# Reading a nanobody's interface with a virion structural protein

The target is a virion structural protein, or possibly one domain of it. The site is a largely hydrophobic helix face beside an exposed strand edge.

Target sequence: MTTVFVCNDFIVADRVLTRGDETIHTDFQKLHVNRDKTIAIAVVGNVNFRNHHKTAADHFFKVVEQRYVGIPEPVLSKNDVSVLGDLQLYVLTALDVFVITRDQNVQWVADGQVEGAGTGFPLACAAYSLGAKPEHIIPLTAKIDPMSSRTFNIVYRNELKRIALRK

The starting binder is a 121-residue nanobody: EVQLVESGGGLVQPGGSLRLSCAASGSISSIITRAWYRQAPGKGRELVAGITSGGIIKYADSVKGRFTISRDNAKNTLYLQMNSLRPEDTAVYYCAFFLLSPSGHSAYIYWGQGTLVTVSS

Predicted complex (target, then binder):
């Protein structure tokens, strides 16, 4: 499958994309950072069209930015839902970690909680719980889960700038 | 709703031994890892020893050869045998269970209240 692991301090994701038991891509970018380096989004799930992962990430960068400048509640519009499709998004900012679920809910990640996806997630949890450094989680998971890659992307929360308040 | 209760802490002289126990109760879902952490005054919490559901064990370098982690899966109990204790082992020891949600997409760490171990002459 794949491995995405999210805690309050970082997001890490491998670079394999699968559908069921079949590997589709072996060098695929699931974890995206916006131009201003204020938001990281990991994207998982079934695509509805070419480049759906990146299209969703780009769209939701804007949604998250608007939320921090005066949107009182994280309600997804009909257009947001259409862009989301069957995808699930793991969002990291300087202040918050949350999941936009494929069921169209927004769920915050509390201290002591981890979230993620893929057949490698339980192995990533074990590595994390035994004190593995963040950059070692995916390589350790890949030694045991053949559906996960050793290559990975990582974004640390402390690398992200705070979203600027807009007038 | 999971409760973890540690016992077995106390005052012991250098070179002595203690055995810590951690009893888990409540709705115990799939266990990823059971672990002992410790926190000395003014220090951060650090892993002492952990054991995965699959039996992989890890020790902090400072306790290897002196401490032994073990479990009783039938009773959801975790143990730490501490031998050849040193003053630098003085800390509050915490039991922790890392549980996987039924969906397999979330996990959460549950902490005990801690038990104090003091190693002093």
């Amino acid at each position: 499958m794949t491995t995405v692991f999210v805690c309050n301090d970082f997001i890490v994701a491998d670079r394999v994309l699968t559908r069921g038991d079949e590997t589709i891509h072996t060098d695929f970018q699931k974890l995206h950072v916006n131009r201003d380096k204020t938001i990281a989004i990991a994207v998982v799930g079934n695509v509805n069209f070419r480049n759906h992962h990146k299209t969703a990430a780009d769209h939701f960068f804007k949604v998250v930015e608007q939320r921090y400048v005066g949107i009182p509640e994280p309600v997804l519009s009909k257009n947001d839902v259409s862009v989301l499709g069957d995808l699930q998004l793991y969002v990291l900012t300087a202040l918050d970690v949350f999941v936009i679920t494929r069921d169209q809910n927004v769920q915050w990640v509390a201290d002591g909680q981890v979230e993620g996806a893929g057949t490698g997630f339980p192995l990533a949890c074990a590595a994390y719980s035994l004190g593995a450094k963040p950059e070692h989680i995916i390589p350790l998971t890949a030694k045991i889960d053949p559906m996960s890659s050793r290559t990975f992307n990582i974004v640390y929360r402390n690398e992200l700038k705070r979203i600027a308040l807009r007038k | 709703e999971v409760q973890l209760v540690e016992s077995g802490g106390g005052l012991v002289q250098p070179g002595g031994s203690l055995r810590l126990s951690c009893a888990a109760s409540g709705s115990i879902s799939s266990i990823i890892t059971r672990a002992w952490y410790r926190q000395a005054p003014g220090k951060g919490r650090e892993l002492v020893a952990g054991i995965t559901s699959g039996g992989i064990i890890k020790y902090a370098d400072s306790v290897k050869g002196r401490f032994t982690i073990s479990r009783d899966n039938a009773k959801n109990t975790l143990y730490l045998q501490m031998n050849s204790l040193r003053p630098e082992d003085t800390a509050v020891y915490y039991c922790a269970f890392f549980l996987l949600s039924p969906s397999g997409h979330s996990a959460y760490i549950y902490w005990g209240q801690g038990t104090l171990v003091t190693v002093s002459s």

Numbering runs sequentially along each chain and follows no antibody scheme. All structures and binding outcomes here are computed, with no measurement behind them.

The target's helix presents F121, P122, C125, A126, Y128, S129 and L130, while its strand runs from Q113 to A117, just after G112. The nanobody's CDR3 pairs with that strand through backbone hydrogen bonds. The helix is covered by the binder's I32 and T33 (CDR1), T52 (CDR2), F98 and L100 (CDR3), and framework residues Y37 and L47.

## CDR3 and the strand edge

The first candidate carries Y108→R in CDR3, and the predicted consequence is strengthened binding. Tyrosine rests against target Q113, whereas arginine only brushes target G112 and Q113. Lighter contact does not explain the gain, although a flexible polar side chain may suit this polar edge. The candidate becomes the best design so far.

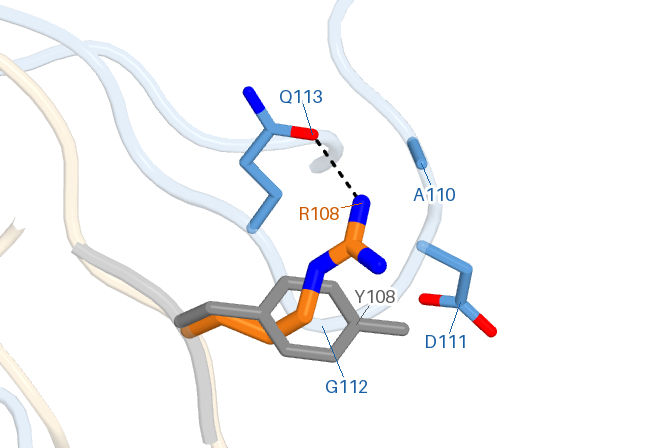
Y108→R near target G112 and Q113, with the old side chain gray, the new one orange and target residues blue. In every panel, a dashed line is a polar contact in that particular model; the discussion ignores those that don't recur across predictions.

With G104→N and S106→V, both in CDR3, predicted affinity decreases. Position 104 grazes target F121 either way. Valine presses against target Q113 and E115 more closely than serine does, but has no hydroxyl to offer these polar neighbours. Binder F98 also loses contact with target C125. The pair is dropped.

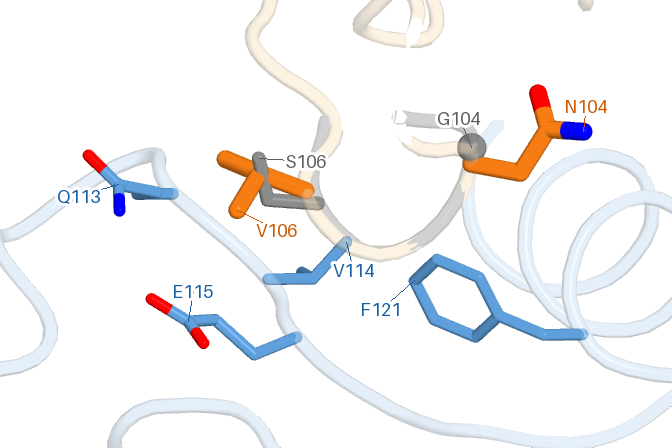
S106→V and G104→N beside target Q113, V114, E115 and F121.

The L100→A and R108→L variant, set against the best design so far, is predicted to be a much weaker binder. Leucine at 108 settles against target G112 and Q113, but alanine at 100 no longer reaches target F121 and P122. Uncovering that hydrophobic patch is a plausible cause, though the replacements are not separated.

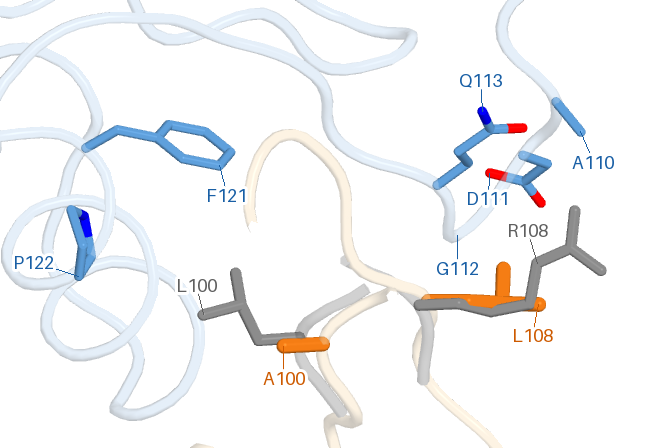
R108→L and L100→A with target G112, Q113, F121 and P122.

The computed verdict on K58→T in CDR2, together with G104→Y, is reduced binding. Threonine sits closer against target L130 than lysine does, and tyrosine, despite its bulk, merely skims target F121 as glycine does. These contacts leave the loss unexplained, and neither replacement is kept.

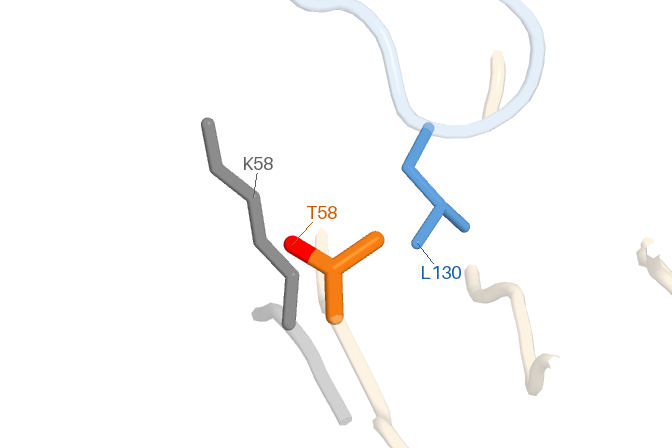
K58→T next to target L130.

## The groove between helix and strand

Next come A35→V in CDR1 with F98→M and I109→L in CDR3, and the predicted consequence is stronger binding. Valine just reaches target S129 and L130, where alanine has no stable contact. Methionine keeps phenylalanine's partners, target V114, C125, Y128 and S129, and position 109 keeps its backbone hydrogen bond to target G112.

Nearby, binder T33 shifts its packing from target S129 to A126, and binder T52 eases off target L130. A subtly better hydrophobic fit may be responsible, but no single replacement can take the credit. All three are carried forward.

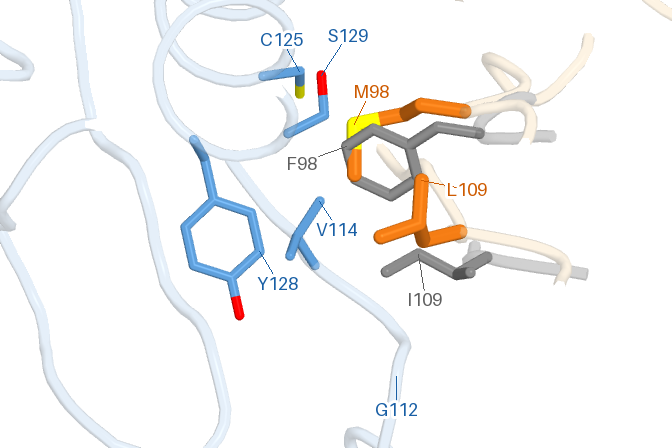
F98→M and I109→L among target G112, V114, C125, Y128 and S129.

For the G104→S and A107→T variant, predicted affinity falls sharply. Alanine 107 pairs its backbone with target V114, and glycine 104 lies lightly against target F121. The variant has no reliable docked structure, so its contacts cannot be read. Every candidate replacing G104 loses ground, perhaps because the loop needs glycine's flexibility, but each carries another replacement too.

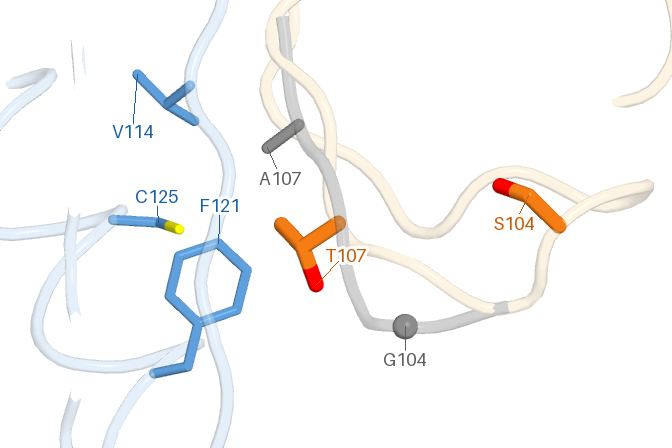
A107→T and G104→S with target V114, F121 and C125.

The L109→Y variant is predicted to bind about as well as the best design so far. Tyrosine retains the backbone bond to target G112 and adds packing against target S129. Binder T33 moves back from target A126 to S129 and binder T52 regains target L130, but binder Y37 loses its hydrogen bond to the target S129 backbone. Gains and losses apparently cancel, and leucine stays.

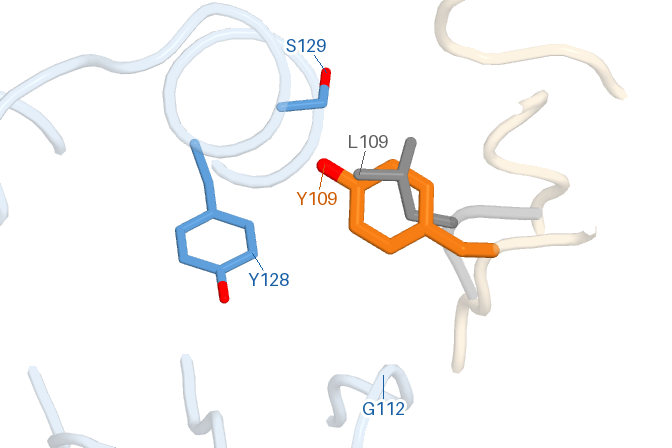
L109→Y beside target G112, Y128 and S129.

## CDR2, CDR3 and the surface around target L130

The computed verdict on G50→T in CDR2, combined with S106→R, is greatly reduced binding. Glycine 50 lies just against target L130, and serine 106 lightly meets the target strand and F121. Both replacements add bulk and could crowd the interface, but the modelled complex is too uncertain to show this.

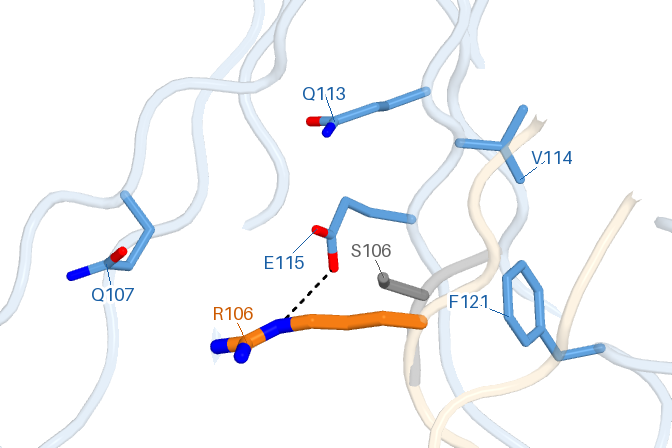
S106→R near target Q113, V114, E115 and F121.

The predicted consequence of K58→N with M98→L is much weaker binding. In the best design so far, lysine 58 hydrogen-bonds to the backbone of target L130, and asparagine preserves that bond. Leucine at 98, however, keeps target C125 while losing V114, Y128 and S129. It probably lacks the reach that lets methionine or phenylalanine bridge strand and helix.

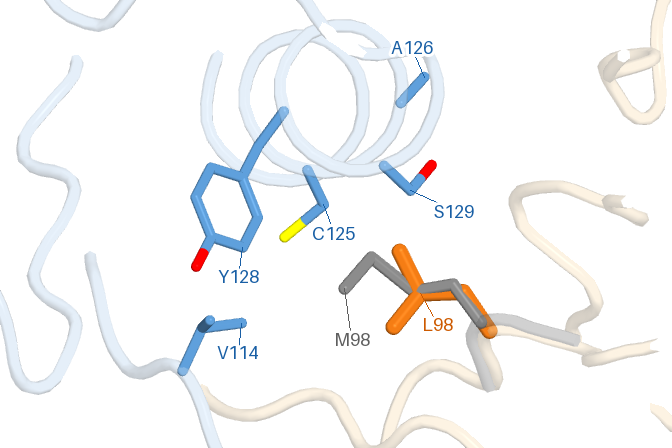
M98→L facing target V114, C125, Y128 and S129.

With K58→R and S106→E, predicted affinity drops steeply. Arginine gives up lysine's hydrogen bond and only grazes target L130. Glutamate turns serine's light contact into close packing against target E115, bringing negative charges together. The lost bond and the likely repulsion could both contribute.

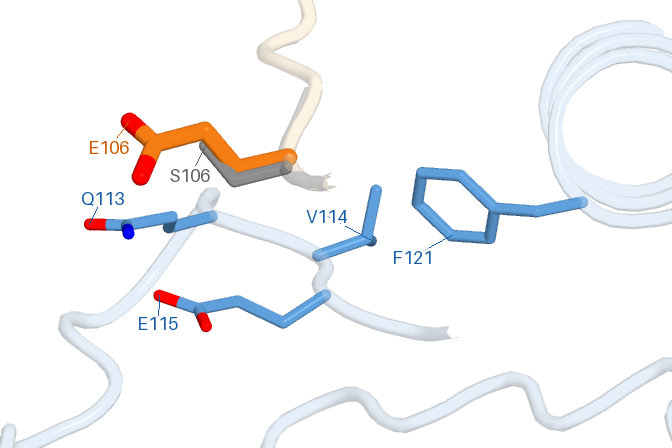
S106→E beside target Q113, V114, E115 and F121.

The variant combining T52→F, M98→L and L109→Q is modelled as a far weaker binder than the best design so far. It yields no dependable complex. Threonine 52 ordinarily brushes target A126 and L130, methionine 98 spans the groove, and leucine 109 pairs with target G112. Leucine at 98 again accompanies a large loss, but the other replacements cannot be ruled out.

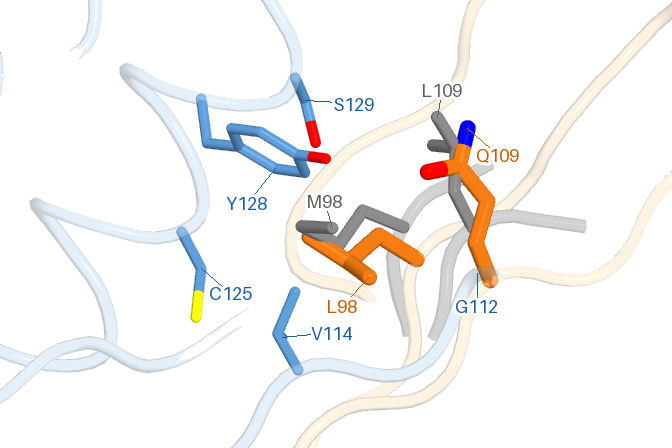
M98→L and L109→Q with target G112, V114, C125, Y128 and S129.

The computed verdict on V35→L, G50→T and L100→T is sharply reduced binding, with no trustworthy placement on the target. Binder positions 35 and 50 both lie near target L130, where larger side chains may not fit. Threonine at 100 is also shorter and more polar than the leucine covering target F121.

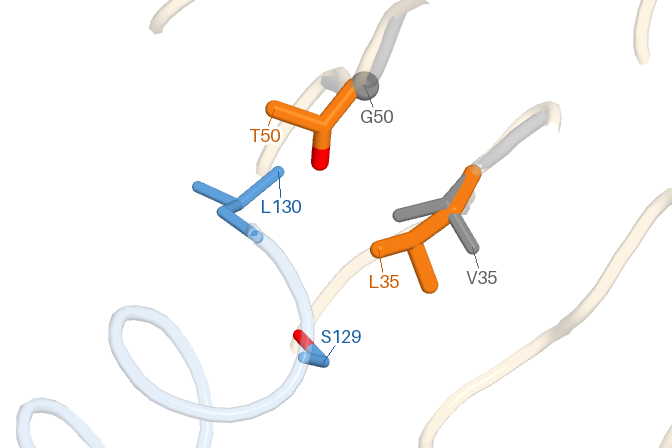
G50→T and V35→L, laid onto the earlier design's pose, near target S129 and L130.

## The helix face and its neighbouring loops

For I32→M alone, in CDR1, the predicted consequence is weakened binding. Isoleucine nestles against target C125 and A126, while methionine leaves them for target P122. This single replacement suggests that a compact, branched hydrophobic side chain suits that shallow surface better. Isoleucine stays.

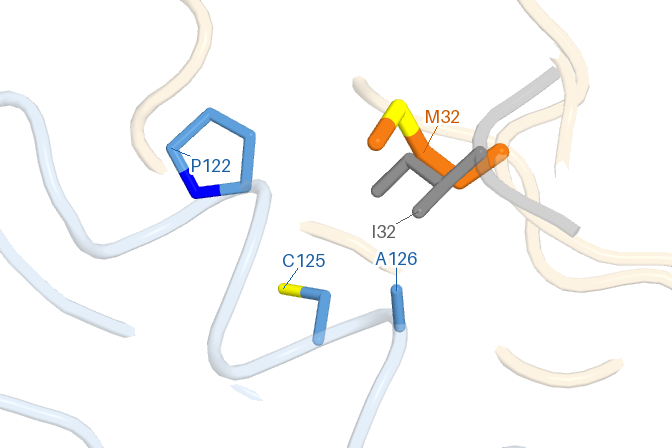
I32→M against target P122, C125 and A126.

The I32→N, G50→R and S106→T variant's predicted affinity decreases greatly, and its binding mode is unresolved. Asparagine would put a polar amide over target C125 and A126, arginine would add much bulk near target L130, and threonine would add a branch beside the target strand. Any of these could be costly.

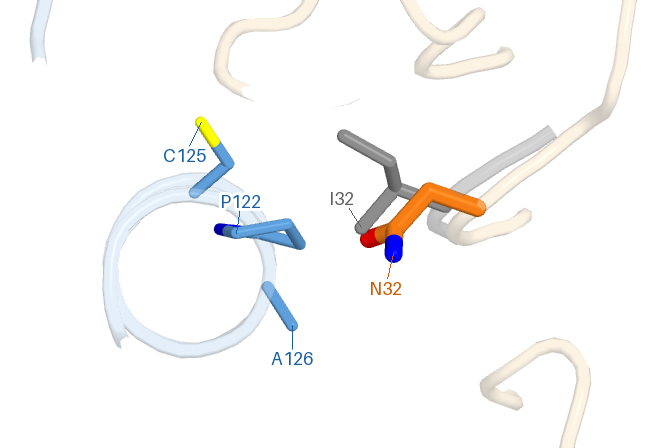
I32→N, laid onto the earlier design's pose, with target P122, C125 and A126.

The variant with I51→M in CDR2 and L100→M, set against the best design so far, is predicted to be a stronger binder. Position 51 only skims target L130, before and after. Leucine 100, which by this stage covers target F121 alone, gives way to a methionine that also reaches target P122. That wider coverage is a plausible explanation, though it is not isolated. Both replacements are carried forward.

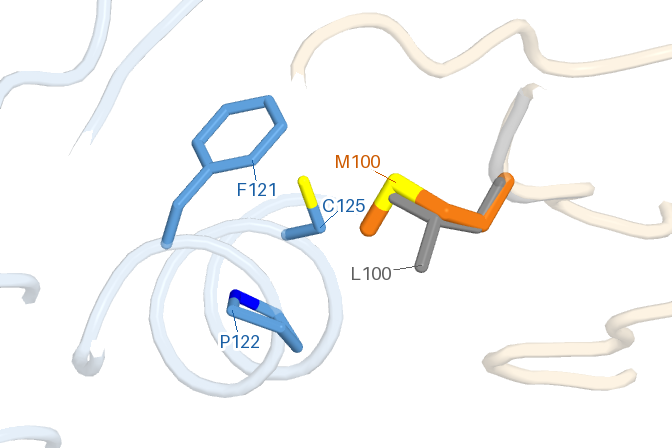
L100→M beside target F121, P122 and C125.

The computed verdict on M98→S with M100→F is much poorer binding, and no convincing complex emerges. Serine is probably too small and polar to span target V114, C125, Y128 and S129 as methionine does. Whether a rigid ring at 100 could fit target F121 and P122 remains open.

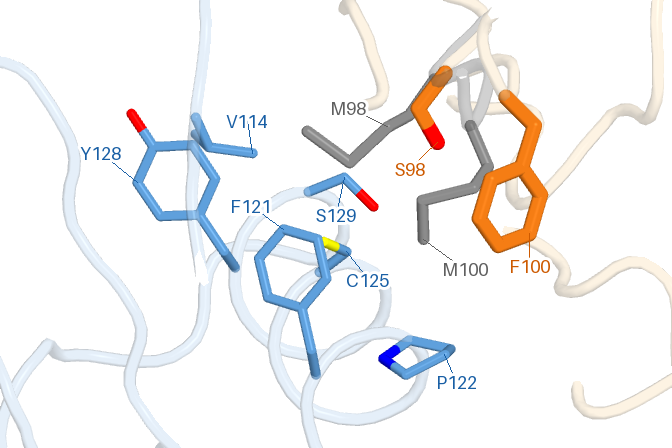
M98→S and M100→F, laid onto the earlier design's pose, with target V114, F121, P122, C125, Y128 and S129.

The predicted consequence of M51→L is essentially preserved binding. Both side chains make only glancing contact with target L130. This tolerance suggests that the earlier gain owes more to position 100, though isoleucine at 51 is not retested. Methionine stays.

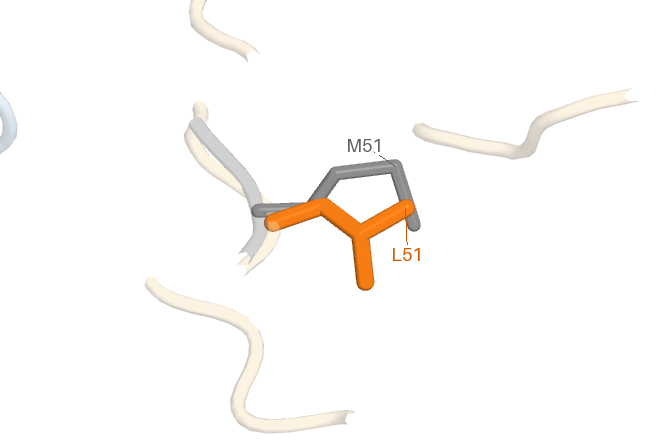
M51→L, with no target residue close enough to be drawn.

With T33→L and H105→W, predicted affinity falls a long way, and the docking is too uncertain to interpret. Threonine 33 lies against target A126 and L130 and hydrogen-bonds to target S129, which leucine's side chain cannot do. Histidine 105 pairs its backbone with target G116, an arrangement that a bulky tryptophan might disturb.

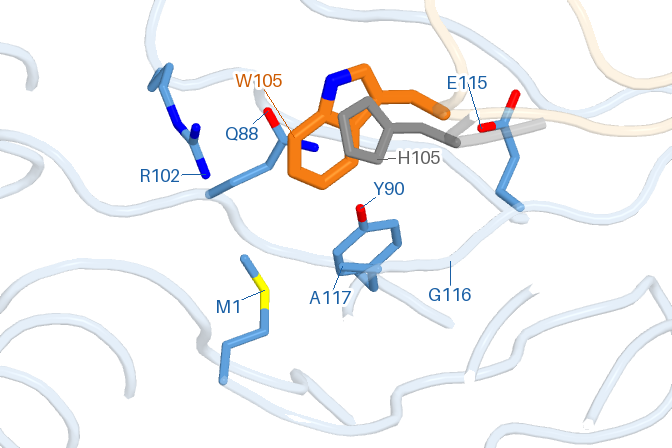
H105→W near target E115, G116 and A117.

## The whole interface

The best design overall carries A35→V, I51→M, F98→M, L100→M, Y108→R and I109→L. It is predicted to bind far better than the starting nanobody, with a confidently modelled interface.

Final sequence: EVQLVESGGGLVQPGGSLRLSCAASGSISSIITRVWYRQAPGKGRELVAGMTSGGIIKYADSVKGRFTISRDNAKNTLYLQMNSLRPEDTAVYYCAFMLMSPSGHSARLYWGQGTLVTVSS

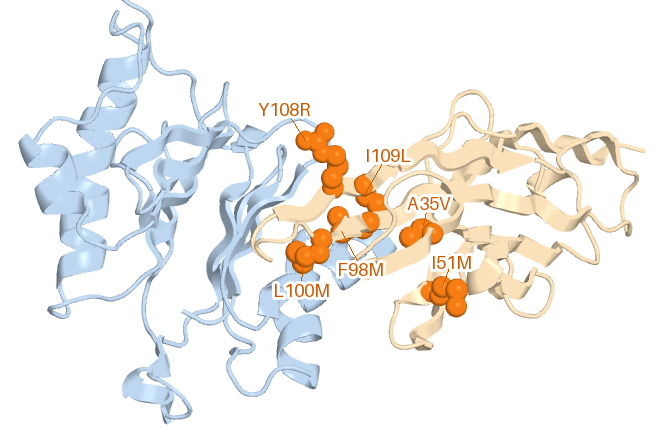
The final complex, with the target pale blue, the binder pale orange and side chains that differ from the start as orange spheres.

Along the helix, the predictions favor hydrophobic side chains with the right reach. Binder M98 bridges target V114, C125, Y128 and S129, M100 covers target F121 and P122, and I32 fits target C125 and A126. At the helix end, binder L47 meets target L130, T33 hydrogen-bonds to target S129, and Y37 and K58 bond to the backbone of target S129 and L130 respectively.

Along the strand, they favor intact backbone pairing, from binder H105, A107 and L109 to target G116, V114 and G112, accompanied by polar side chains. In the final model, binder S106 hydrogen-bonds to target Q113, E115 and the V114 backbone, and R108 bonds to target Q113. Binder position 109 tolerates tyrosine as well as leucine, and 51 accepts leucine or methionine.

The predictions disfavor methionine at binder position 32. Less certainly, because these replacements come in combinations, they disfavor shorter or polar side chains at 98 and 100, replacing G50 or G104, and anything tried in place of S106, notably an acid facing target E115.